# Substitutions in a minibinder against TolB

The starting design is a 65-residue minibinder that rests its second and third helices against the bacterial protein TolB. All structures here are modeled, and every effect on binding is a prediction, not a measurement.

Target sequence: MIDTSPRWNPKTGKQLAFISDRTGSPQVYIMDDDGTNVQRVLNEGGQADSPAWSPDGQFIAYTWRPAGASSSDVYIMDIATKQILQLTRGNGSNEAPAWAPDSRHITFQSNRTGRWEVWIMNIDGSSEIQVSKGGGRSPSWSK

Starting design: NMTEEERKEILEEIEKFVKENEGKLTKKEKRAFKAARNFVESSDDKEDVEEFFRILKRSFYKRNQ

Co-folded model of the target and the binder:
Amino acid sequence: MIDTSPRWNPKTGKQLAFISDRTGSPQVYIMDDDGTNVQRVLNEGGQADSPAWSPDGQFIAYTWRPAGASSSDVYIMDIATKQILQLTRGNGSNEAPAWAPDSRHITFQSNRTGRWEVWIMNIDGSSEIQVSKGGGRSPSWSK
Amino acid sequence: NMTEEERKEILEEIEKFVKENEGKLTKKEKRAFKAARNFVESSDDKEDVEEFFRILKRSFYKRNQ
């Protein structure tokens, strides 16, 4: 079940991210606190979920599965430029990003080993390292 | 497009919900409902505004289960 609960930009308190499926599939939206600048993070098909603001407020991470695809990957959007960067590329499904407090590392869940494990990577997608063992899902950094 | 009567109705519904749940709302929830009132004023799409209000209510009810 997708958690549609809204999440405030933790640095600014001026932007809100939320999930709506009113257009037929779950999508991530951002709106300013004054009710303006409502936009979908990604204007492509498929479904997006699990939005997570970086603690420094500069990025939002999310999961996206393209239309017709069998797996998801982790993406980030730079809030100032709206530029999107794909951080993971295949090797199973990669989902549910969460930020380390330093805004420089991201945890995510991946089934690339044949079961769901927690991984960590740099914000440019490099240095992916498995951090959980035994097929359990670990708590996010925000625990 | 949303009429002024429709805006007033939706605003009243939001204000009623906030007042009835005032002691149960977190600071973040109060800010989100304020954003919803602002969205009623800035948007011409009734369905978008009502959907956002439903999302906020759903989140509130889920937290209070």
């Amino acid at each position: 079940m997708i958690d549609t609960s809204p999440r405030w930009n933790p640095k600014t308190g001026k932007q809100l991210a939320f999930i709506s499926d009113r257009t037929g599939s779950p999508q991530v939206y951002i709106m300013d606190d004054d009710g303006t600048n409502v936009q979908r993070v990604l204007n492509e098909g498929g479904q997006a979920d699990s939005p997570a603001w970086s603690p420094d407020g500069q990025f939002i991470a999310y999961t996206w599965r393209p239309a017709g695809a069998s797996s998801s990957d982790v993406y980030i959007m730079d809030i100032a430029t709206k530029q999107i960067l794909q951080l993971t590329r295949g090797n199973g499904s990669n989902e549910a990003p969460a930020w380390a407090p330093d805004s420089r590392h991201i945890t995510f869940q991946s089934n690339r080993t044949g079961r769901w494990e927690v991984w960590i990577m740099n914000i440019d997608g490099s240095s992916e390292i498995q951090v959980s063992k035994g097929g359990g899902r670990s708590p996010s950094w925000s625990k | 497009n949303m009429t002024e009567e429709e805006r007033k109705e939706i605003l009243e519904e939001i204000e009623k919900f906030v007042k009835e749940n005032e002691g149960k709302l977190t600071k973040k929830e109060k800010r989100a409902f304020k954003a919803a009132r602002n969205f009623v004023e800035s948007s011409d799409d009734k369905e978008d505004v009502e959907e956002f209000f439903r999302i906020l209510k759903r989140s509130f009810y889920k937290r209070n289960q």

Helix 2 meets target Trp8, Met31 and the loop from Asp33 to Val38. Helix 3 crosses target strand residues Leu16, Phe18 and Ser20, with Arg22 at one end and Ser5 and Pro6 at the other. Each trial makes one substitution in the working design, the best so far, and is compared with it.

## Trial 1: E51D

Binder Glu51, in helix 3, hydrogen-bonds to target Ser20 and leans on Arg22, close to the like charge of Asp21. In terms of predicted binding, E51D is an improvement, and it enters the working design. Asp51 keeps both contacts and adds a salt bridge to Arg22, so the shorter side chain probably places its charge better.

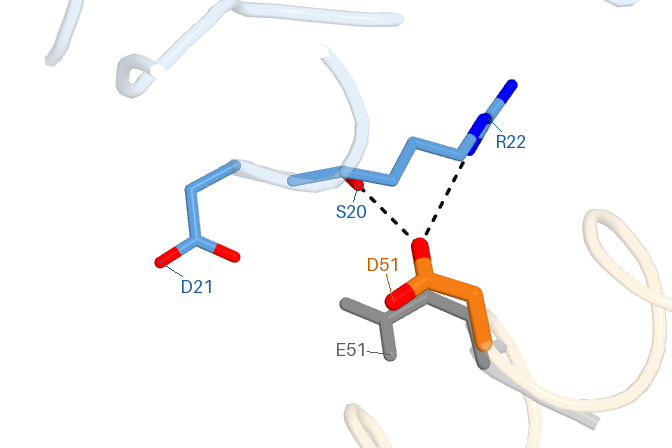
E51D with target Ser20, Asp21 and Arg22; close-ups show the old side chain in gray, the new in orange and target residues in blue. Each close-up shows one of several predicted models, with close polar atoms joined by dashes; the text counts only contacts that most of the models share.

## Trial 2: S59Y

Binder Ser59, in helix 3, touches and hydrogen-bonds to target Ser5. The model suggests that S59Y leaves affinity far lower than before. Tyrosine contacts target Ser5 and Pro6, which apparently cannot make up for the lost hydrogen bond.

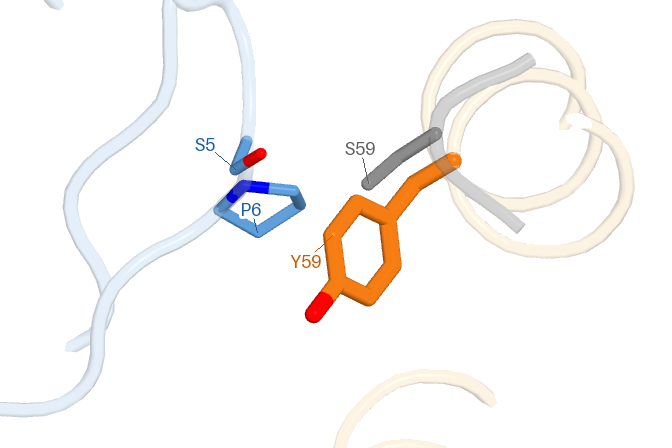
S59Y with target Ser5 and Pro6.

## Trial 3: F39A

Binder Phe39, in helix 2, lies against target Met31, Gly35 and Val38. The predicted effect of F39A on binding is a large reduction. The variant cannot be placed reliably, plausibly because a methyl group leaves this patch uncovered.

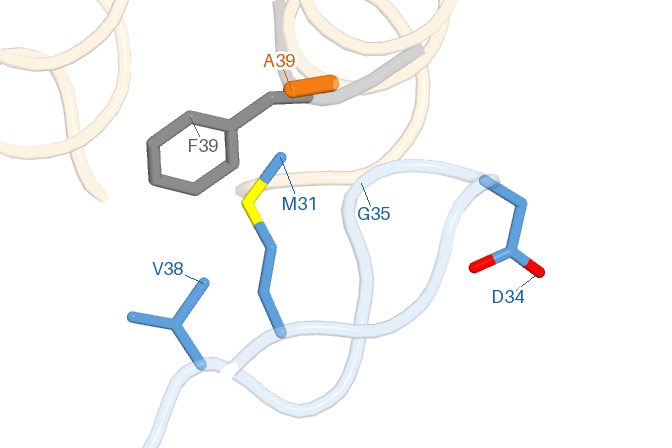
F39A with target Met31, Asp34, Gly35 and Val38.

## Trial 4: F39I

F39I replaces the same ring over target Met31, Gly35 and Val38 with a branched aliphatic group. For modeled binding, this is a long step backward. No dependable pose emerges, suggesting that hydrophobicity alone cannot replace the ring's reach and flat face.

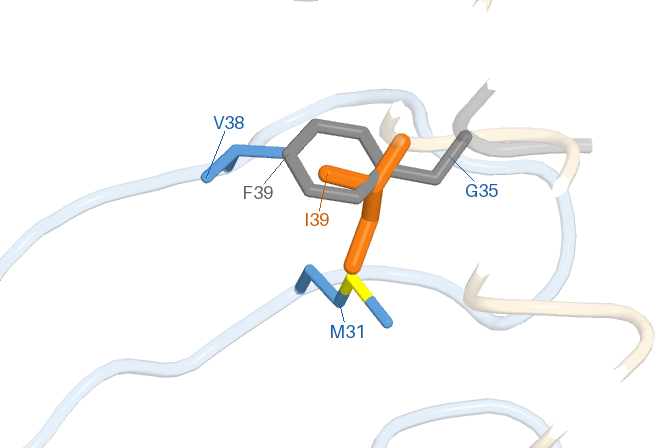
F39I with target Met31, Gly35 and Val38.

## Trial 5: D51F

Binder Asp51 hydrogen-bonds to target Ser20 and pairs with Arg22. The model puts affinity much lower after D51F. The binding geometry is uncertain, but a phenyl ring can supply neither the hydrogen bond nor the charge.

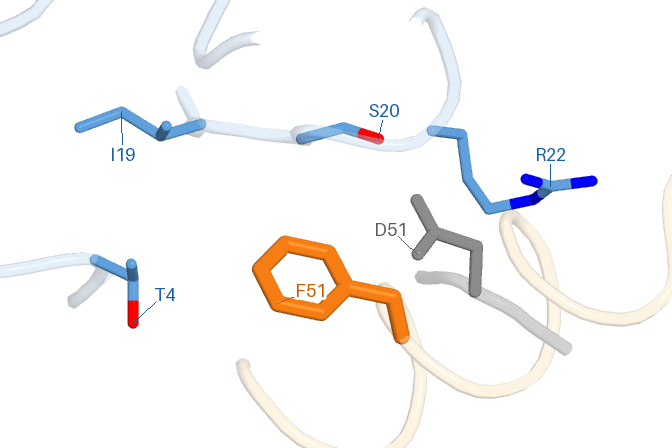
D51F with target Thr4, Ile19, Ser20 and Arg22.

## Trial 6: F39R

F39R puts a flexible cation where binder Phe39 covers target Met31, Gly35 and Val38. Its computed effect on binding is a steep drop. The model settles on no clear arrangement; charge probably suits this largely nonpolar patch poorly.

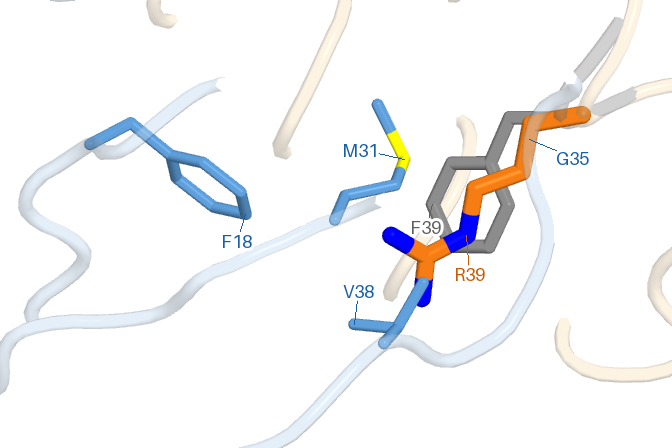
F39R, overlaid on the earlier design's pose, with target Phe18, Met31, Gly35 and Val38.

## Trial 7: R31F

Binder Arg31, in helix 2, rests on target Trp8 and hydrogen-bonds to the Gly13 backbone. In predicted binding, R31F is a step backward. Phenylalanine still meets Trp8 but has no donor for Gly13, which likely explains the loss.

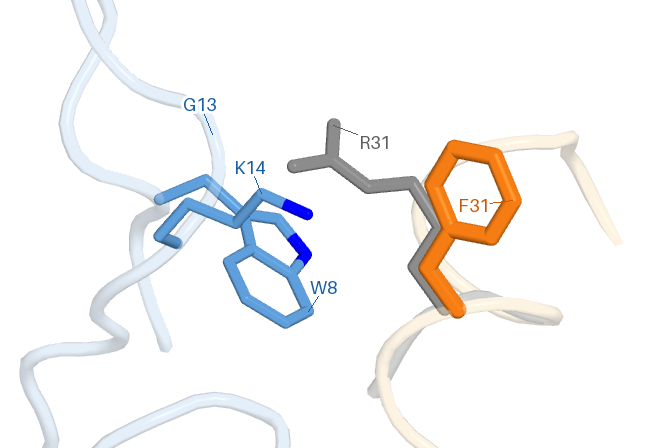
R31F with target Trp8, Gly13 and Lys14.

## Trial 8: A35H

Binder Ala35, in helix 2, sits against target Asp33. The model suggests that A35H leaves affinity far lower. The variant has no trustworthy pose, and the imidazole may be too large or too polar for this spot.

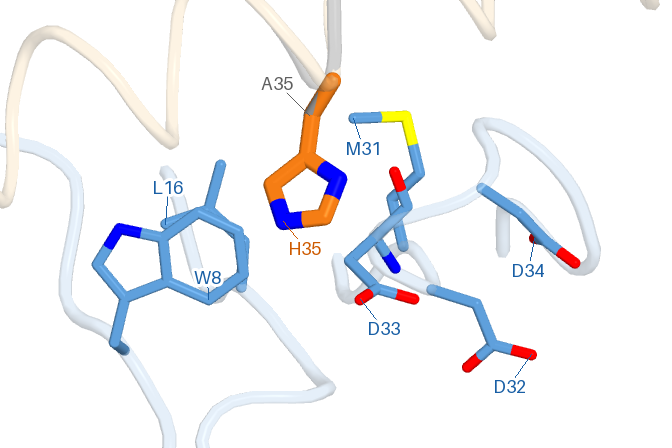
A35H, overlaid on the earlier design's pose, with target Trp8, Leu16, Met31 and Asp32 to Asp34.

## Trial 9: L56W

Binder Leu56, in helix 3, contacts target Pro6. The expected effect of L56W on binding is a large reduction. New contacts cannot be assigned with confidence, though the indole may be too bulky to fit.

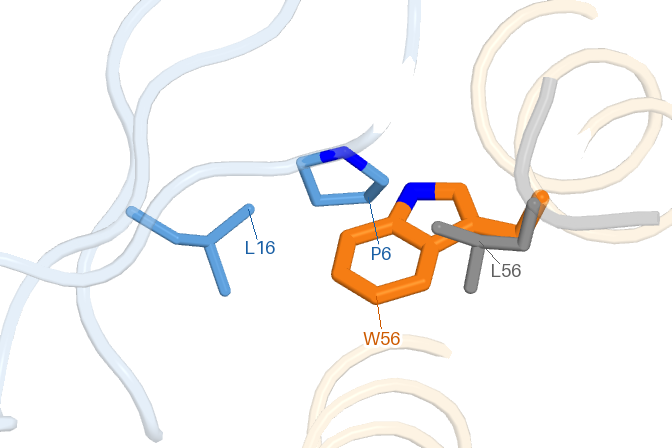
L56W with target Pro6 and Leu16.

## Trial 10: L56Y

L56Y puts a smaller aromatic than tryptophan in place of the leucine on target Pro6. In modeled binding, it is a major setback. The pose is again unresolved, and the two results suggest that this site prefers a compact aliphatic group to a rigid ring.

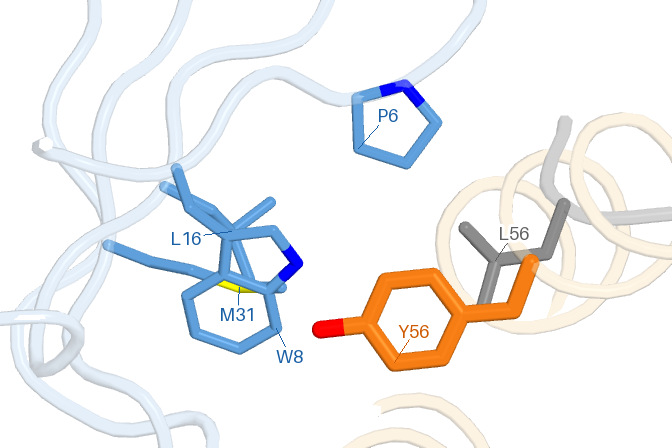
L56Y with target Pro6, Trp8, Leu16 and Met31.

## Trial 11: D51L

D51L swaps the binder carboxylate that engages target Ser20 and Arg22 for a nonpolar group of similar shape. Modeled affinity ends up far lower than before. No reliable complex forms in the model; as with D51F, the missing polar interactions are the likely cause.

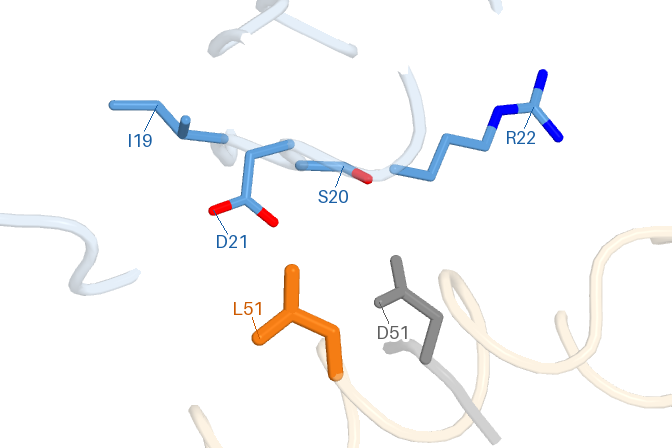
D51L with target Ile19, Ser20, Asp21 and Arg22.

## Trial 12: I55S

Binder Ile55, in helix 3, presses against target Phe18 and Ser20. The predicted effect of I55S is a sharp fall in binding. Serine only grazes target Thr4 and Ile19, and binder Asp51 now lies near the like charge of target Asp21. Losing nonpolar cover over Phe18 is probably the main cost.

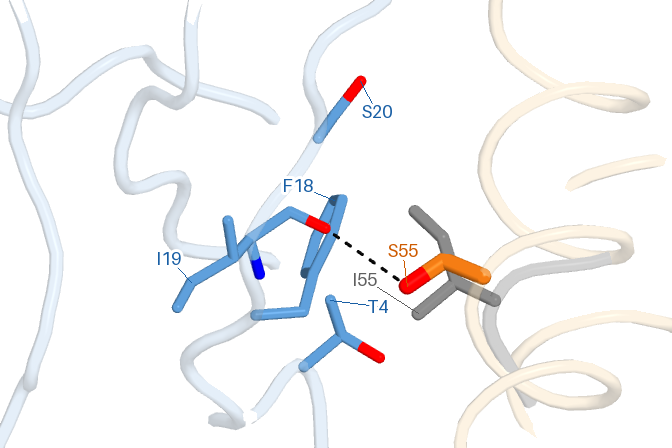
I55S with target Thr4, Phe18, Ile19 and Ser20.

## Trial 13: F52L

Binder Phe52, in helix 3, nestles against target Leu16, Phe18 and Met31. In terms of predicted binding, F52L is neither a clear gain nor a clear loss, so Phe52 stays. Leucine keeps Phe18 and Met31 but loses Leu16. New contacts from binder Ala35 to target Trp8 and from binder Glu47 to target Arg22 may compensate.

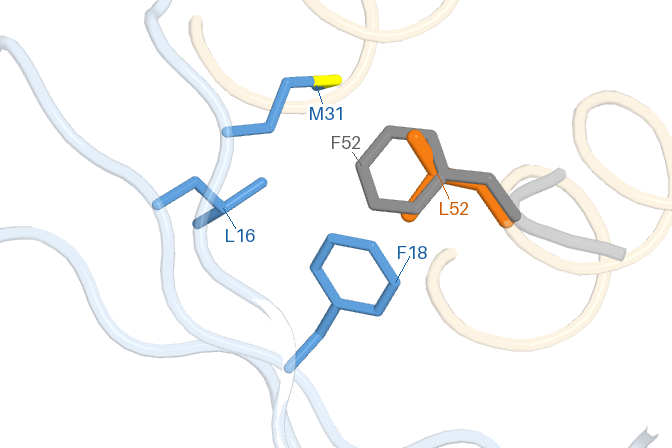
F52L with target Leu16, Phe18 and Met31.

## Trial 14: A35S

A35S adds a hydroxyl to the binder methyl that touches target Asp33. The model suggests that this leaves affinity much lower. Ser35 hydrogen-bonds to the Asp33 backbone and binder Ile55 reaches target Pro6, so the contacts do not explain the drop. A cost for burying polar atoms would fit both serine and histidine.

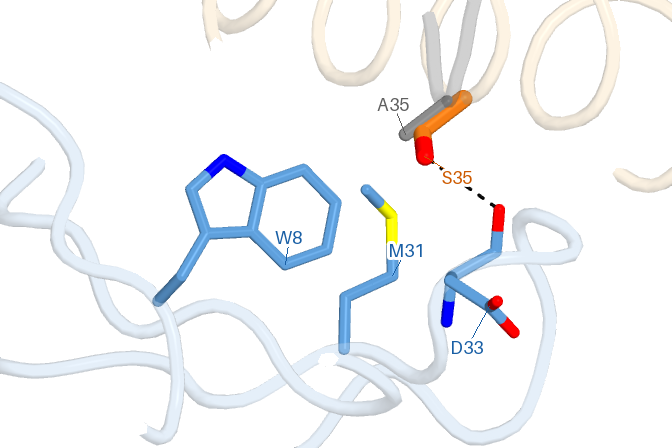
A35S with target Trp8, Met31 and Asp33.

## Trial 15: K28E

Binder Lys28, in helix 2, lies along target Trp8 and shares a backbone hydrogen bond with it. The computed effect of K28E on binding is an improvement, and it joins E51D in the working design. Glu28 makes the same contacts, which leaves the gain unexplained, although longer-range electrostatics could contribute.

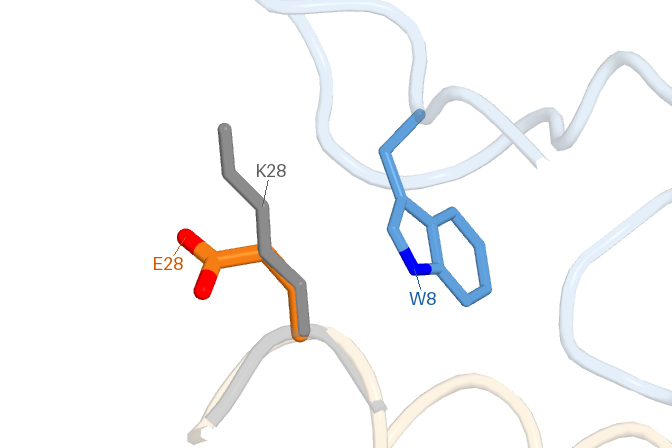
K28E with target Trp8.

## Trial 16: E47Q

Binder Glu47, in helix 3, pairs with target Arg22 in the starting design but has no persistent contact in the working design. For predicted binding, E47Q is a step backward. Gln47 also lacks a steady partner, so contacts offer no explanation; the acid may attract Arg22 from a distance.

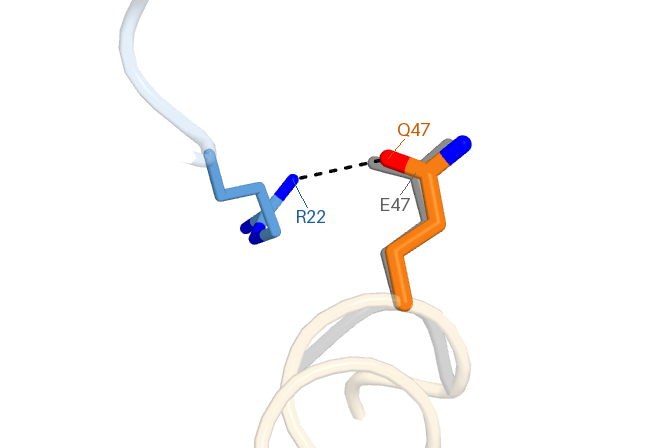
E47Q with target Arg22.

## Trial 17: F39Y

F39Y adds a hydroxyl to the binder ring covering target Met31, Gly35 and Val38. The model puts affinity higher than before, and the substitution is carried forward. Tyr39 keeps those contacts and hydrogen-bonds to target Arg22. Binder Asp48 gains a backbone hydrogen bond with Arg22, while binder Ser59 retains only its hydrogen bond to target Ser5. Unlike alanine, isoleucine and arginine, tyrosine seems to preserve the ring's fit while adding a polar anchor.

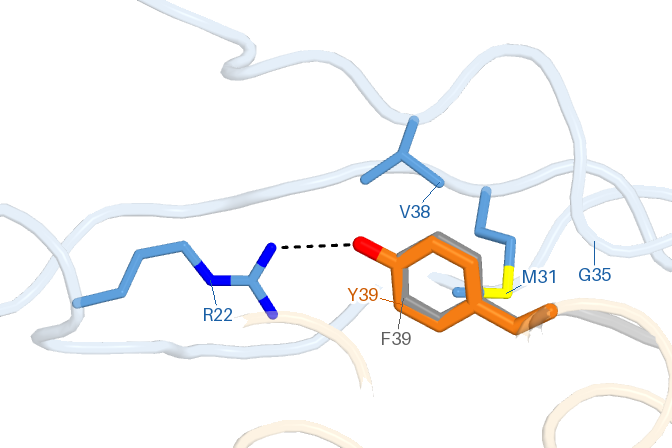
F39Y with target Arg22, Met31, Gly35 and Val38.

## Trial 18: D48E

Binder Asp48, in helix 3, holds target Arg22 through close contact, a salt bridge and a backbone hydrogen bond. The predicted effect of D48E on binding is roughly neutral, so Asp48 stays. Glutamate makes the same interactions, suggesting there is room for the extra methylene.

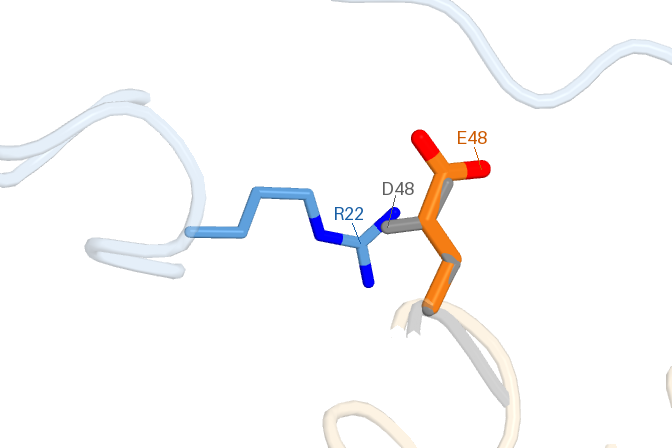
D48E with target Arg22.

## The final design

The best design carries K28E, F39Y and E51D. It is predicted to bind far better than the starting design, and its interface is modeled with confidence.

Final sequence: NMTEEERKEILEEIEKFVKENEGKLTKEEKRAFKAARNYVESSDDKEDVEDFFRILKRSFYKRNQ

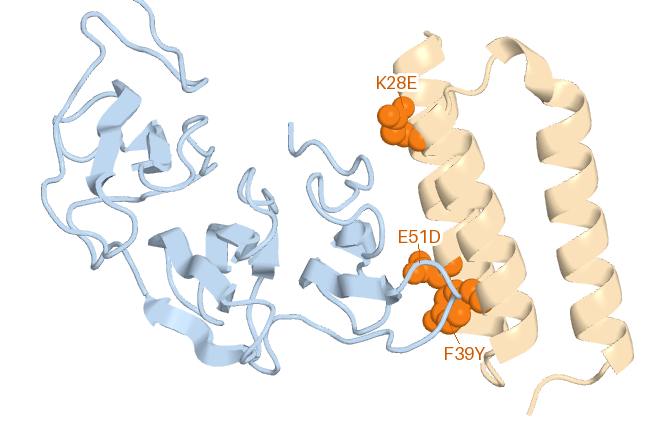
The final complex, with the target in pale blue, the binder in pale orange and the side chains changed by K28E, F39Y and E51D as orange spheres.

## What TolB wants from a binder

The predictions favor a nonpolar core with well-placed polar groups around it. Binder position 39 needs an aromatic ring over target Met31, Gly35 and Val38, preferably tyrosine, which also reaches Arg22. Binder Ile55, Leu56 and either phenylalanine or leucine at 52 cover the surface around target Phe18 and Pro6, while alanine does best at binder position 35.

Near target Arg22, the models favor acids on the binder: aspartate at 51, despite lying near target Asp21 in the final complex, either acid at 48, and glutamate at 47. Near target Trp8, they prefer binder Glu28 to lysine, and binder Arg31 to phenylalanine.

The predictions argue against removing the ring at binder position 39, placing large aromatics at 56 or 59, introducing polar groups at 35 or 55, and taking the negative charge from 47 or 51.